Engineer: This site on a Bradyrhizobium DUF3253 domain-containing protein mixes exposed hydrophobic side chains with charges of both signs, so an antibody Fv must compensate for the water it displaces. Numbering is sequential along each chain.

Target: MTNETPGEAPTFDSTLRWDEVELPSPIAESDLDDVLFSVMQPQWRKTAMILVKADERCRERSWPIGLAVLAARVQALAEAGRIDHQGELRYWRFSEVRLKP

Starting Fv: VH: QVQLVQSGAEVKKPGASVKVSCKAFGYTFTDYAIHWVRQAPGQGLEWVGWIYPGVGLTRYAQKFQGRVTMTRDTSISTAYMELSRLRSDDTAVYYCARDTGGPDDILASWGQGTMVTVSS VL: DIQMTQSPSSVSASVGDRVTIACQASQYIDKYLNWYQQRPGKAPQLLIYAASNLHSGVPSRFSGSGSGTDFTLTINSLQPEDFATYYCQQGNSDPTTFGGGTKLEIK

Modelled complex:
């Protein structure tokens, strides 16, 4: 388990849009959706938390999918009404998502 | 060394407003959220809200929505919490605390607290 | 909102004792549970983050465990400076919420 040192923090922010993304074969959009839904809950969860856990799942599968691509997909899911969101999703630490009932 | 220094104790009458300041030292003020947490005498900790000074984004606990305003002045690395329409049950110590910038609301550094007393 | 229930609300113990404090979340919070120590008249101080990681400078007699909904803070071989109130706090979901606290008193 990595200990985080107080005083320095990574920036969790991106403007990447899903229509700008080109997924590496053979990874499909639905594969990412499955990962993202697997780390979401019916209660609100911070977007940054979702992204970190999804990134872990992608690394376990040796998928070259980064946080910005995952965030772009979360934005697309929210815009399509497939998940709920609150706050400005671009600001990952300051927005939340949840599964729809 | 991260340090948060708060303004001094306040005594207010019901219906008034109070504005507490929190001056930050030892880090880049705009990179981390400042949380406000209060503690009524003999009671536990209650989250009031946060401000992200980098862009001025705020989030307030539903209980305080409409009565609390959090602001900042980046030129002097200072965050503010203003609570309006004070009642006696707003009597508490008000703390500012800095998070670690991650998603998990770890409050690693705390101010010394500001006692706000609301009495007639 | 996720409610955090601490037990016991208070405990009396002697120097050298082992004390265990429980914290239960009303919903799944993974490992995103922090512990704070508050000495009388002082601000809270971070003790443990992410359930089990000791914050810098915290003595090894403190330990945390748990995930999901059930969490434990353990203090081995109590010292005089450990008599304080302890709070858990979940960082999994907005809004962050605190437990009601556990006051540890000297016998």
């Amino acid at each position: 388990m990595t200990n985080e040192t107080p005083g320095e923090a990574p920036t969790f922010d991106s403007t990447l849009r899903w229509d700008e993304v080109e997924l590496p074969s053979p990874i499909a959009e639905s594969d990412l959706d499955d990962v993202l839904f697997s780390v979401m809950q019916p209660q609100w969860r911070k977007t940054a938390m979702i992204l970190v856990k999804a990134d872990e799942r992608c690394r376990e599968r040796s998928w070259p999918i980064g946080l910005a691509v995952l965030a772009a997909r979360v934005q697309a899911l929210a815009e399509a009404g497939r998940i709920d969101h609150q706050g400005e999703l671009r600001y990952w630490r300051f927005s939340e998502v949840r599964l729809k009932p | 060394q991260v340090q948060l220094v708060q303004s001094g104790a306040e005594v207010k009458k019901p219906g008034a407003s109070v504005k507490v300041s929190c001056k930050a030292f030892g880090y880049t003020f705009t990179d981390y959220a400042i949380h406000w947490v209060r503690q009524a005498p003999g009671q536990g900790l209650e989250w009031v809200g946060w401000i992200y000074p980098g862009v001025g984004l705020t989030r307030y606990a539903q209980k305080f929505q409409g009565r609390v305003t959090m602001t900042r002045d980046t030129s002097i690395s200072t965050a503010y919490m203003e609570l309006s329409r004070l009642r006696s049950d707003d009597t508490a110590v008000y703390y500012c605390a800095r998070d670690t910038g991650g998603p998990d609301d770890i409050l690693a550094s705390w101010g010394q607290g500001t006692m706000v007393t609301v009495s007639s | 909102d996720i409610q955090m229930t601490q037990s016991p609300s208070s405990v009396s113990a002697s120097v050298g004792d082992r004390v265990t404090i429980a914290c239960q979340a009303s919903q799944y919070i993974d490992k995103y549970l922090n512990w704070y120590q508050q000495r009388p008249g002082k601000a809270p101080q971070l003790l443990i983050y992410a359930a089990s990681n000791l914050h810098s400078g915290v003595p090894s007699r403190f330990s945390g465990s748990g995930s999901g909904t059930d969490f434990t803070l353990t203090i081995n071989s109590l010292q005089p400076e450990d008599f304080a109130t302890y709070y858990c706090q979940q960082g999994n979901s907005d809004p962050t919420t605190f437990g009601g606290g556990t006051k540890l008193e000297i016998k």

Analyst: All structures and binding effects here are computed, not measured. Each round is compared with the template, the best design so far.

Engineer: Heavy-chain W50 rests against target F94. How do you rate W50S for affinity?

Analyst: Null, most likely, so the template stays. Serine makes no lasting contact, suggesting this ring is dispensable, perhaps because neighbours also cover F94.

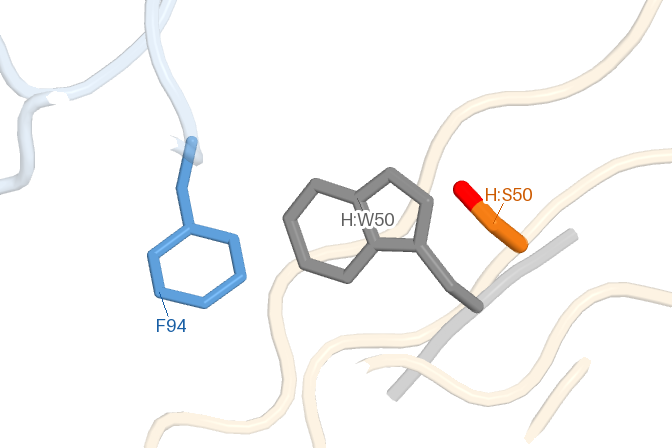
Heavy-chain W50S near target F94, with the old side chain gray, the new one orange and target residues blue. Each close-up shows one of several predicted models, with close polar atoms joined by dashes; a bond that most other predictions lack is treated as absent in the text.

Engineer: Heavy-chain R98, in CDR-H3, grazes target G7. Does R98F impair binding?

Analyst: No, predicted binding is intact, and the template stands. Phenylalanine meets target P6, while heavy-chain P103 loses its backbone hydrogen bond to target K46, possibly an even trade.

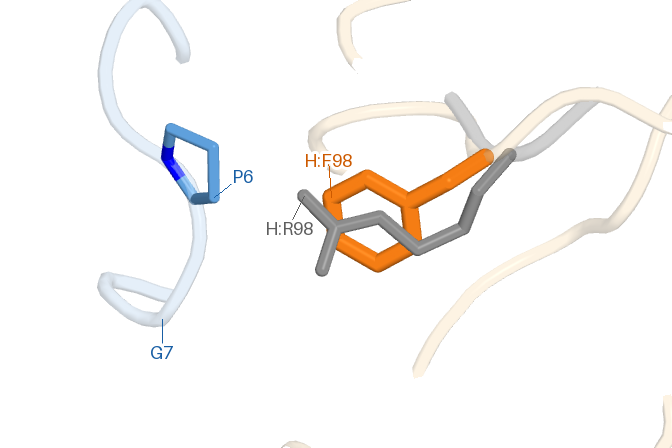
Heavy-chain R98F near target P6 and G7.

Engineer: Heavy-chain A33, in CDR-H1, touches target F94. Should A33R keep, gain or lose binding?

Analyst: It is predicted to lose heavily, so alanine stays. No reliable bound structure emerges; arginine may simply be too large here.

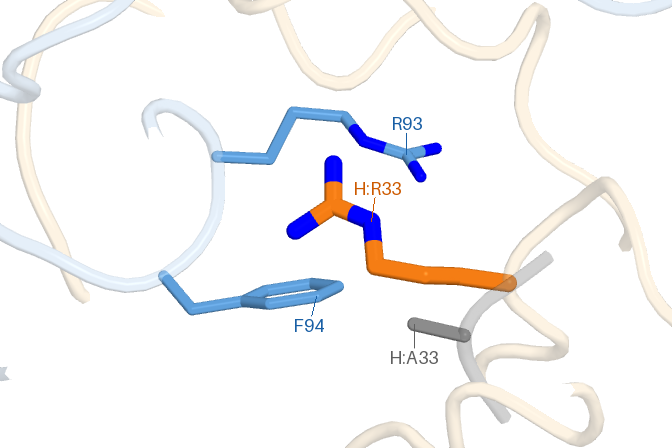
Heavy-chain A33R near target R93 and F94.

Engineer: Light-chain Y32, in CDR-L1, lies against target M49. How does Y32R affect recognition?

Analyst: Predicted recognition suffers, and tyrosine stays. The binding geometry is uncertain, but losing a ring and adding positive charge near target R45 and K53 could both hurt.

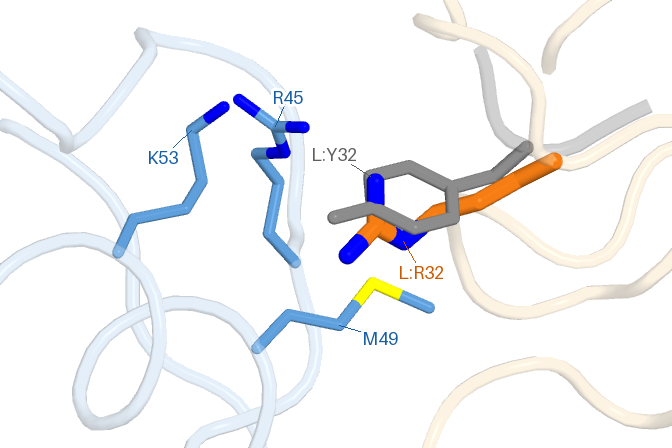
Light-chain Y32R near target R45, M49 and K53.

Engineer: Is light-chain Y32F, at that same M49 contact, positive, negative or null for affinity?

Analyst: Negative, most likely, so it is dropped. Phenylalanine still meets M49, but heavy-chain Y32 loses hydrogen bonds to the target backbone at G7 and A9. The light-chain hydroxyl seems to matter, though local contacts don't explain why.

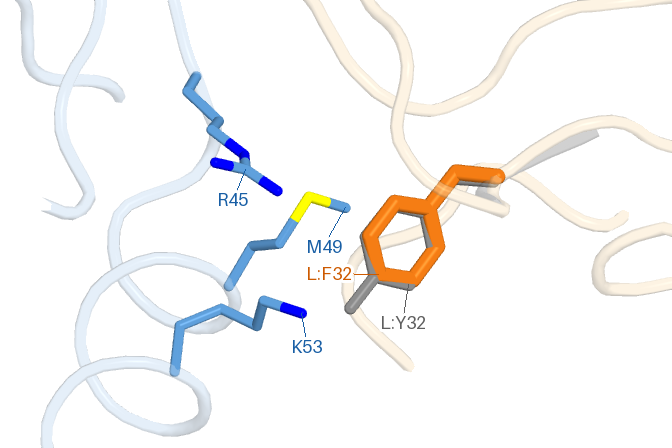
Light-chain Y32F near target R45, M49 and K53.

Engineer: Heavy-chain R59, in CDR-H2, forms a salt bridge with target E96. Does R59H weaken binding?

Analyst: No, modelled binding holds, and the template is unchanged. Histidine leans on E96 and hydrogen-bonds to target Q86, which may offset the lost charge pair.

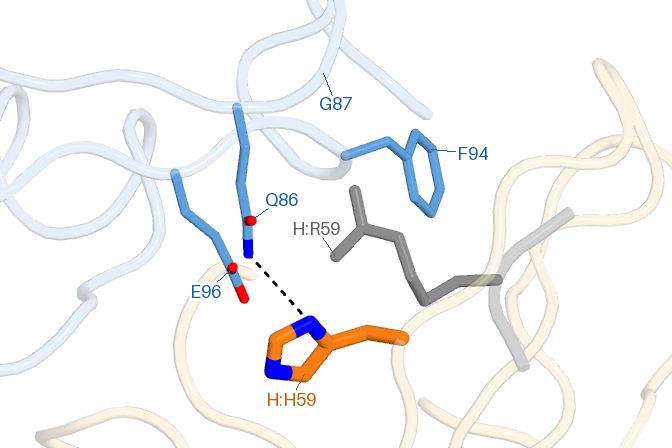
Heavy-chain R59H near target Q86, G87, F94 and E96.

Engineer: Heavy-chain W50F puts a smaller CDR-H2 ring where tryptophan meets target F94. Is binding kept, gained or lost?

Analyst: Likely kept, with no change of template. Phenylalanine still reaches F94, although the binder shifts and heavy-chain A33 loses touch with that residue. Ring size seems unimportant.

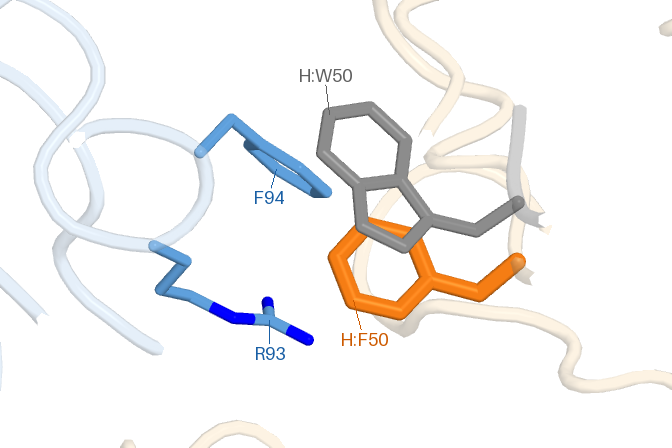
Heavy-chain W50F near target R93 and F94.

Engineer: Light-chain H55, in CDR-L2, only brushes target P6. What does H55A do to recognition?

Analyst: Computed recognition is essentially the same, so histidine stays. Alanine has no stable partner, and the original contact probably contributes little.

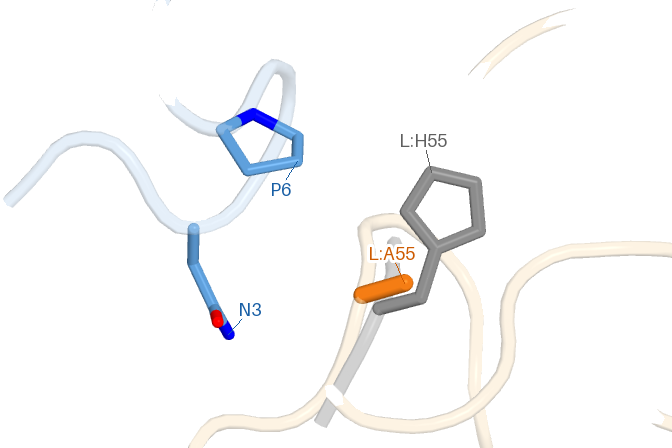
Light-chain H55A near target N3 and P6.

Engineer: Heavy-chain P103, in CDR-H3, touches target A48 and M49, and its backbone hydrogen-bonds to K46. How does P103I rate for affinity?

Analyst: Positive, most likely, and it enters the template. Isoleucine gives up that hydrogen bond but keeps A48 and M49 and reaches target V52 and N3. Fuller coverage of the hydrophobic helix face probably outweighs the loss.

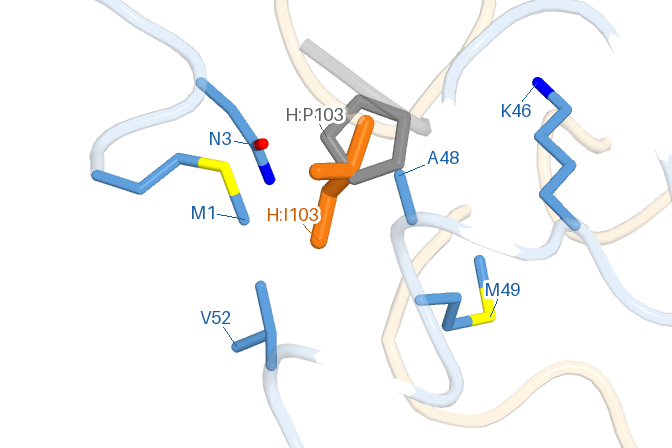
Heavy-chain P103I near target M1, N3, K46, A48, M49 and V52.

Engineer: Light-chain N92, in CDR-L3, hydrogen-bonds to target R45. Does N92D impair binding?

Analyst: No, predicted binding improves greatly, and the substitution is carried forward. Aspartate forms salt bridges with target R45 and K53. It is nearly asparagine's size, so it plausibly adds complementary charge without needing more room. Elsewhere, light-chain Q27 gains a hydrogen bond to target Q41.

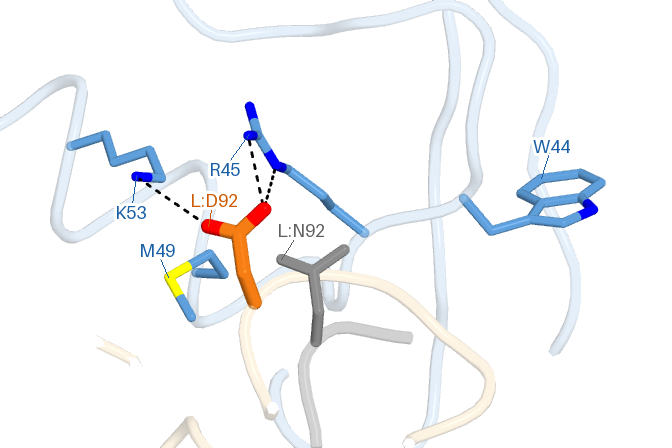
Light-chain N92D near target W44, R45, M49 and K53.

Engineer: Heavy-chain V55, in CDR-H2, sits against target Y91. Would V55L keep, gain or lose binding?

Analyst: It is likely to gain, and it joins the template. Leucine also contacts Y91, where its longer reach may fit the ring better. Light-chain D94 adds contact with target W44 and a hydrogen bond to the K46 backbone, so some benefit may be indirect.

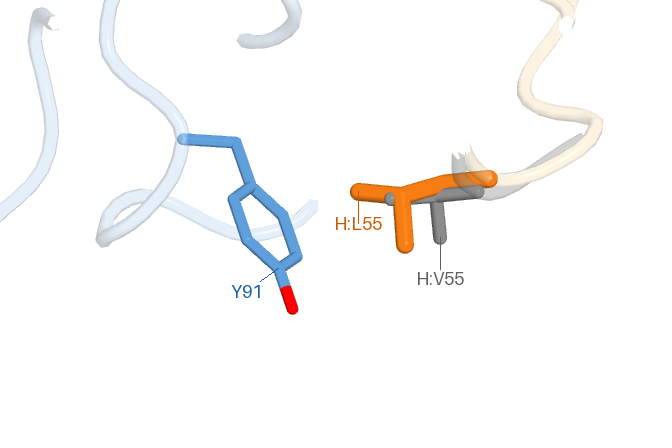
Heavy-chain V55L near target Y91.

Engineer: Light-chain K31, in CDR-L1, has no persistent target contact. How does recognition respond to K31N?

Analyst: It looks unchanged in the prediction, so lysine stays. Asparagine finds no partner either, which probably explains the indifference.

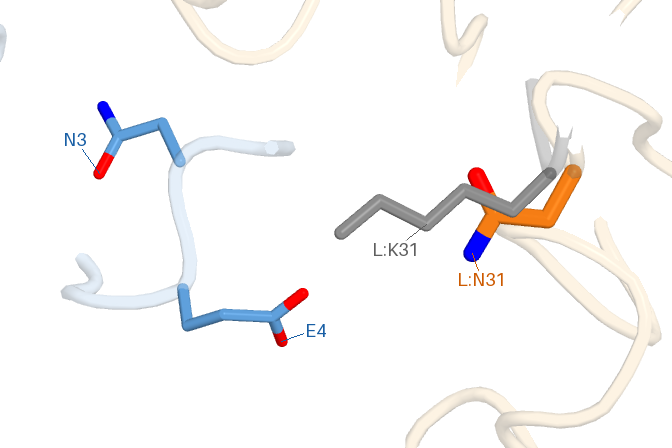
Light-chain K31N near target N3 and E4.

Engineer: Heavy-chain I103 now covers target A48, M49 and V52. What is your affinity rating for I103L?

Analyst: Negative, most likely, so isoleucine stays. Leucine touches the same residues, while light-chain D94 loses its hydrogen bond to the target K46 backbone. Isoleucine branches nearer the backbone and may fit better, though the contacts don't establish that.

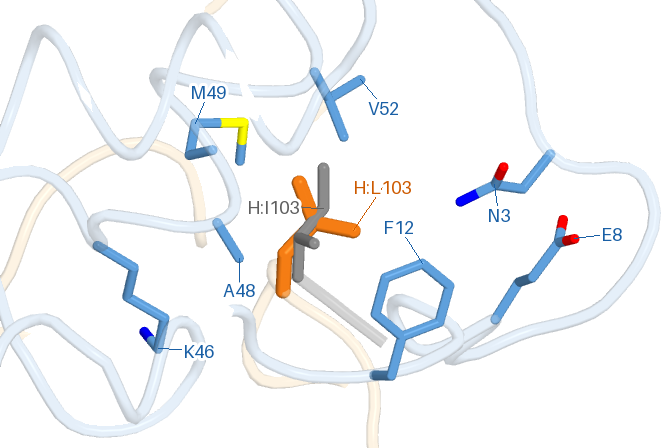
Heavy-chain I103L near target N3, E8, F12, K46, A48, M49 and V52.

Engineer: Light-chain Y49, in the framework, lies against target E4 and P6. Does Y49H harm binding?

Analyst: No, expected binding is about the same, and the template stands. Histidine holds neither contact, suggesting that this grip on the target's N-terminal loop adds little.

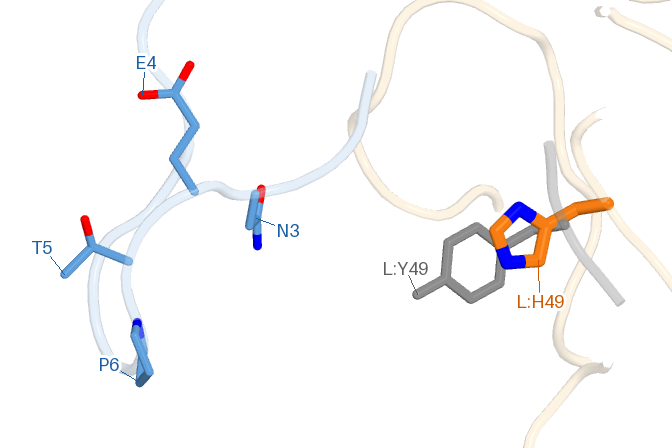
Light-chain Y49H near target N3, E4, T5 and P6.

Engineer: In the current template, heavy-chain A33 just skims target F94. Does A33R keep, gain or lose binding here?

Analyst: A large loss is predicted, and alanine remains. Arginine touches F94 but brings its charge close to target K46. Heavy-chain I103 loses target V52, and light-chain D92 loses its salt bridge to target K53. Repulsion and bulk probably unsettle the wider interface.

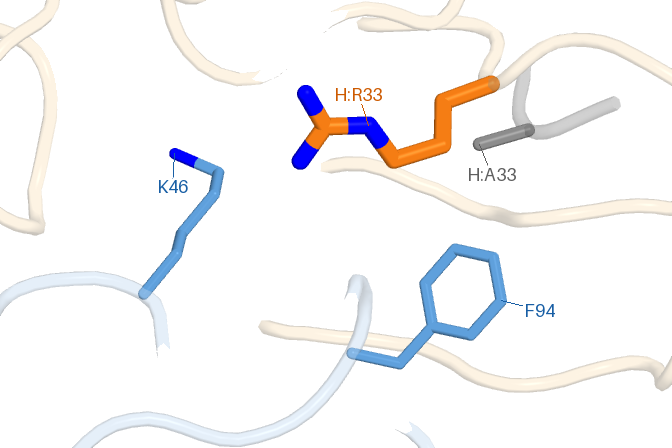
Heavy-chain A33R near target K46 and F94.

Engineer: Heavy-chain W50 still rests on target F94. What effect does W50Y have on recognition?

Analyst: Modelled recognition is essentially the same, so tryptophan stays. Tyrosine preserves the F94 contact, consistent with a tolerant position.

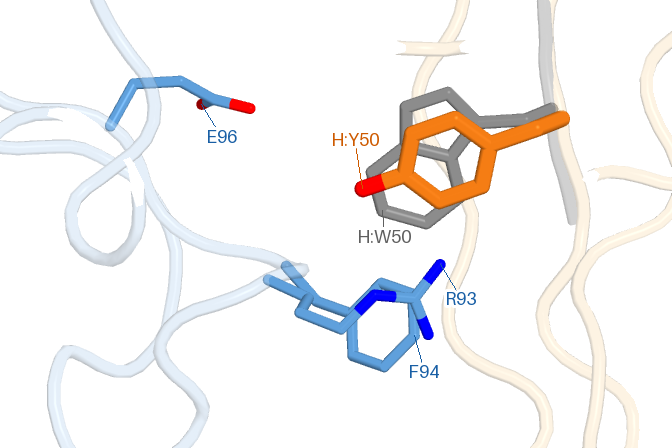
Heavy-chain W50Y near target R93, F94 and E96.

Engineer: Which design comes out best overall?

Analyst: The one combining heavy-chain V55L/P103I with light-chain N92D. Its predicted binding is far better than the starting Fv's, and its interface is modelled with confidence.

Its sequence: VH: QVQLVQSGAEVKKPGASVKVSCKAFGYTFTDYAIHWVRQAPGQGLEWVGWIYPGLGLTRYAQKFQGRVTMTRDTSISTAYMELSRLRSDDTAVYYCARDTGGIDDILASWGQGTMVTVSS VL: DIQMTQSPSSVSASVGDRVTIACQASQYIDKYLNWYQQRPGKAPQLLIYAASNLHSGVPSRFSGSGSGTDFTLTINSLQPEDFATYYCQQGDSDPTTFGGGTKLEIK

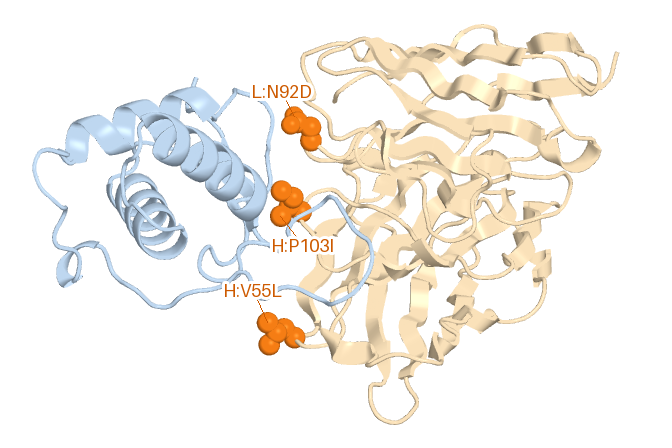
The whole final complex, with the target pale blue, the binder pale orange, and heavy-chain V55L/P103I and light-chain N92D as orange spheres.

Engineer: What does this target want from a binder?

Analyst: The predictions favor aspartate at light-chain 92, facing target R45 and K53; isoleucine at heavy-chain 103, covering target A48, M49 and V52; and leucine at heavy-chain 55, against target Y91. They also favor keeping light-chain Y32 on target M49 and a small residue at heavy-chain 33. Heavy-chain D105 and light-chain D30 and D94 pair with target lysines, though their contributions are untested.

Heavy-chain 50, 59 and 98 and light-chain 31, 49 and 55 tolerate the substitutions tried, without gain. The predictions argue against leucine at heavy-chain 103, phenylalanine or arginine at light-chain 32 and, most strongly, arginine at heavy-chain 33, near target K46.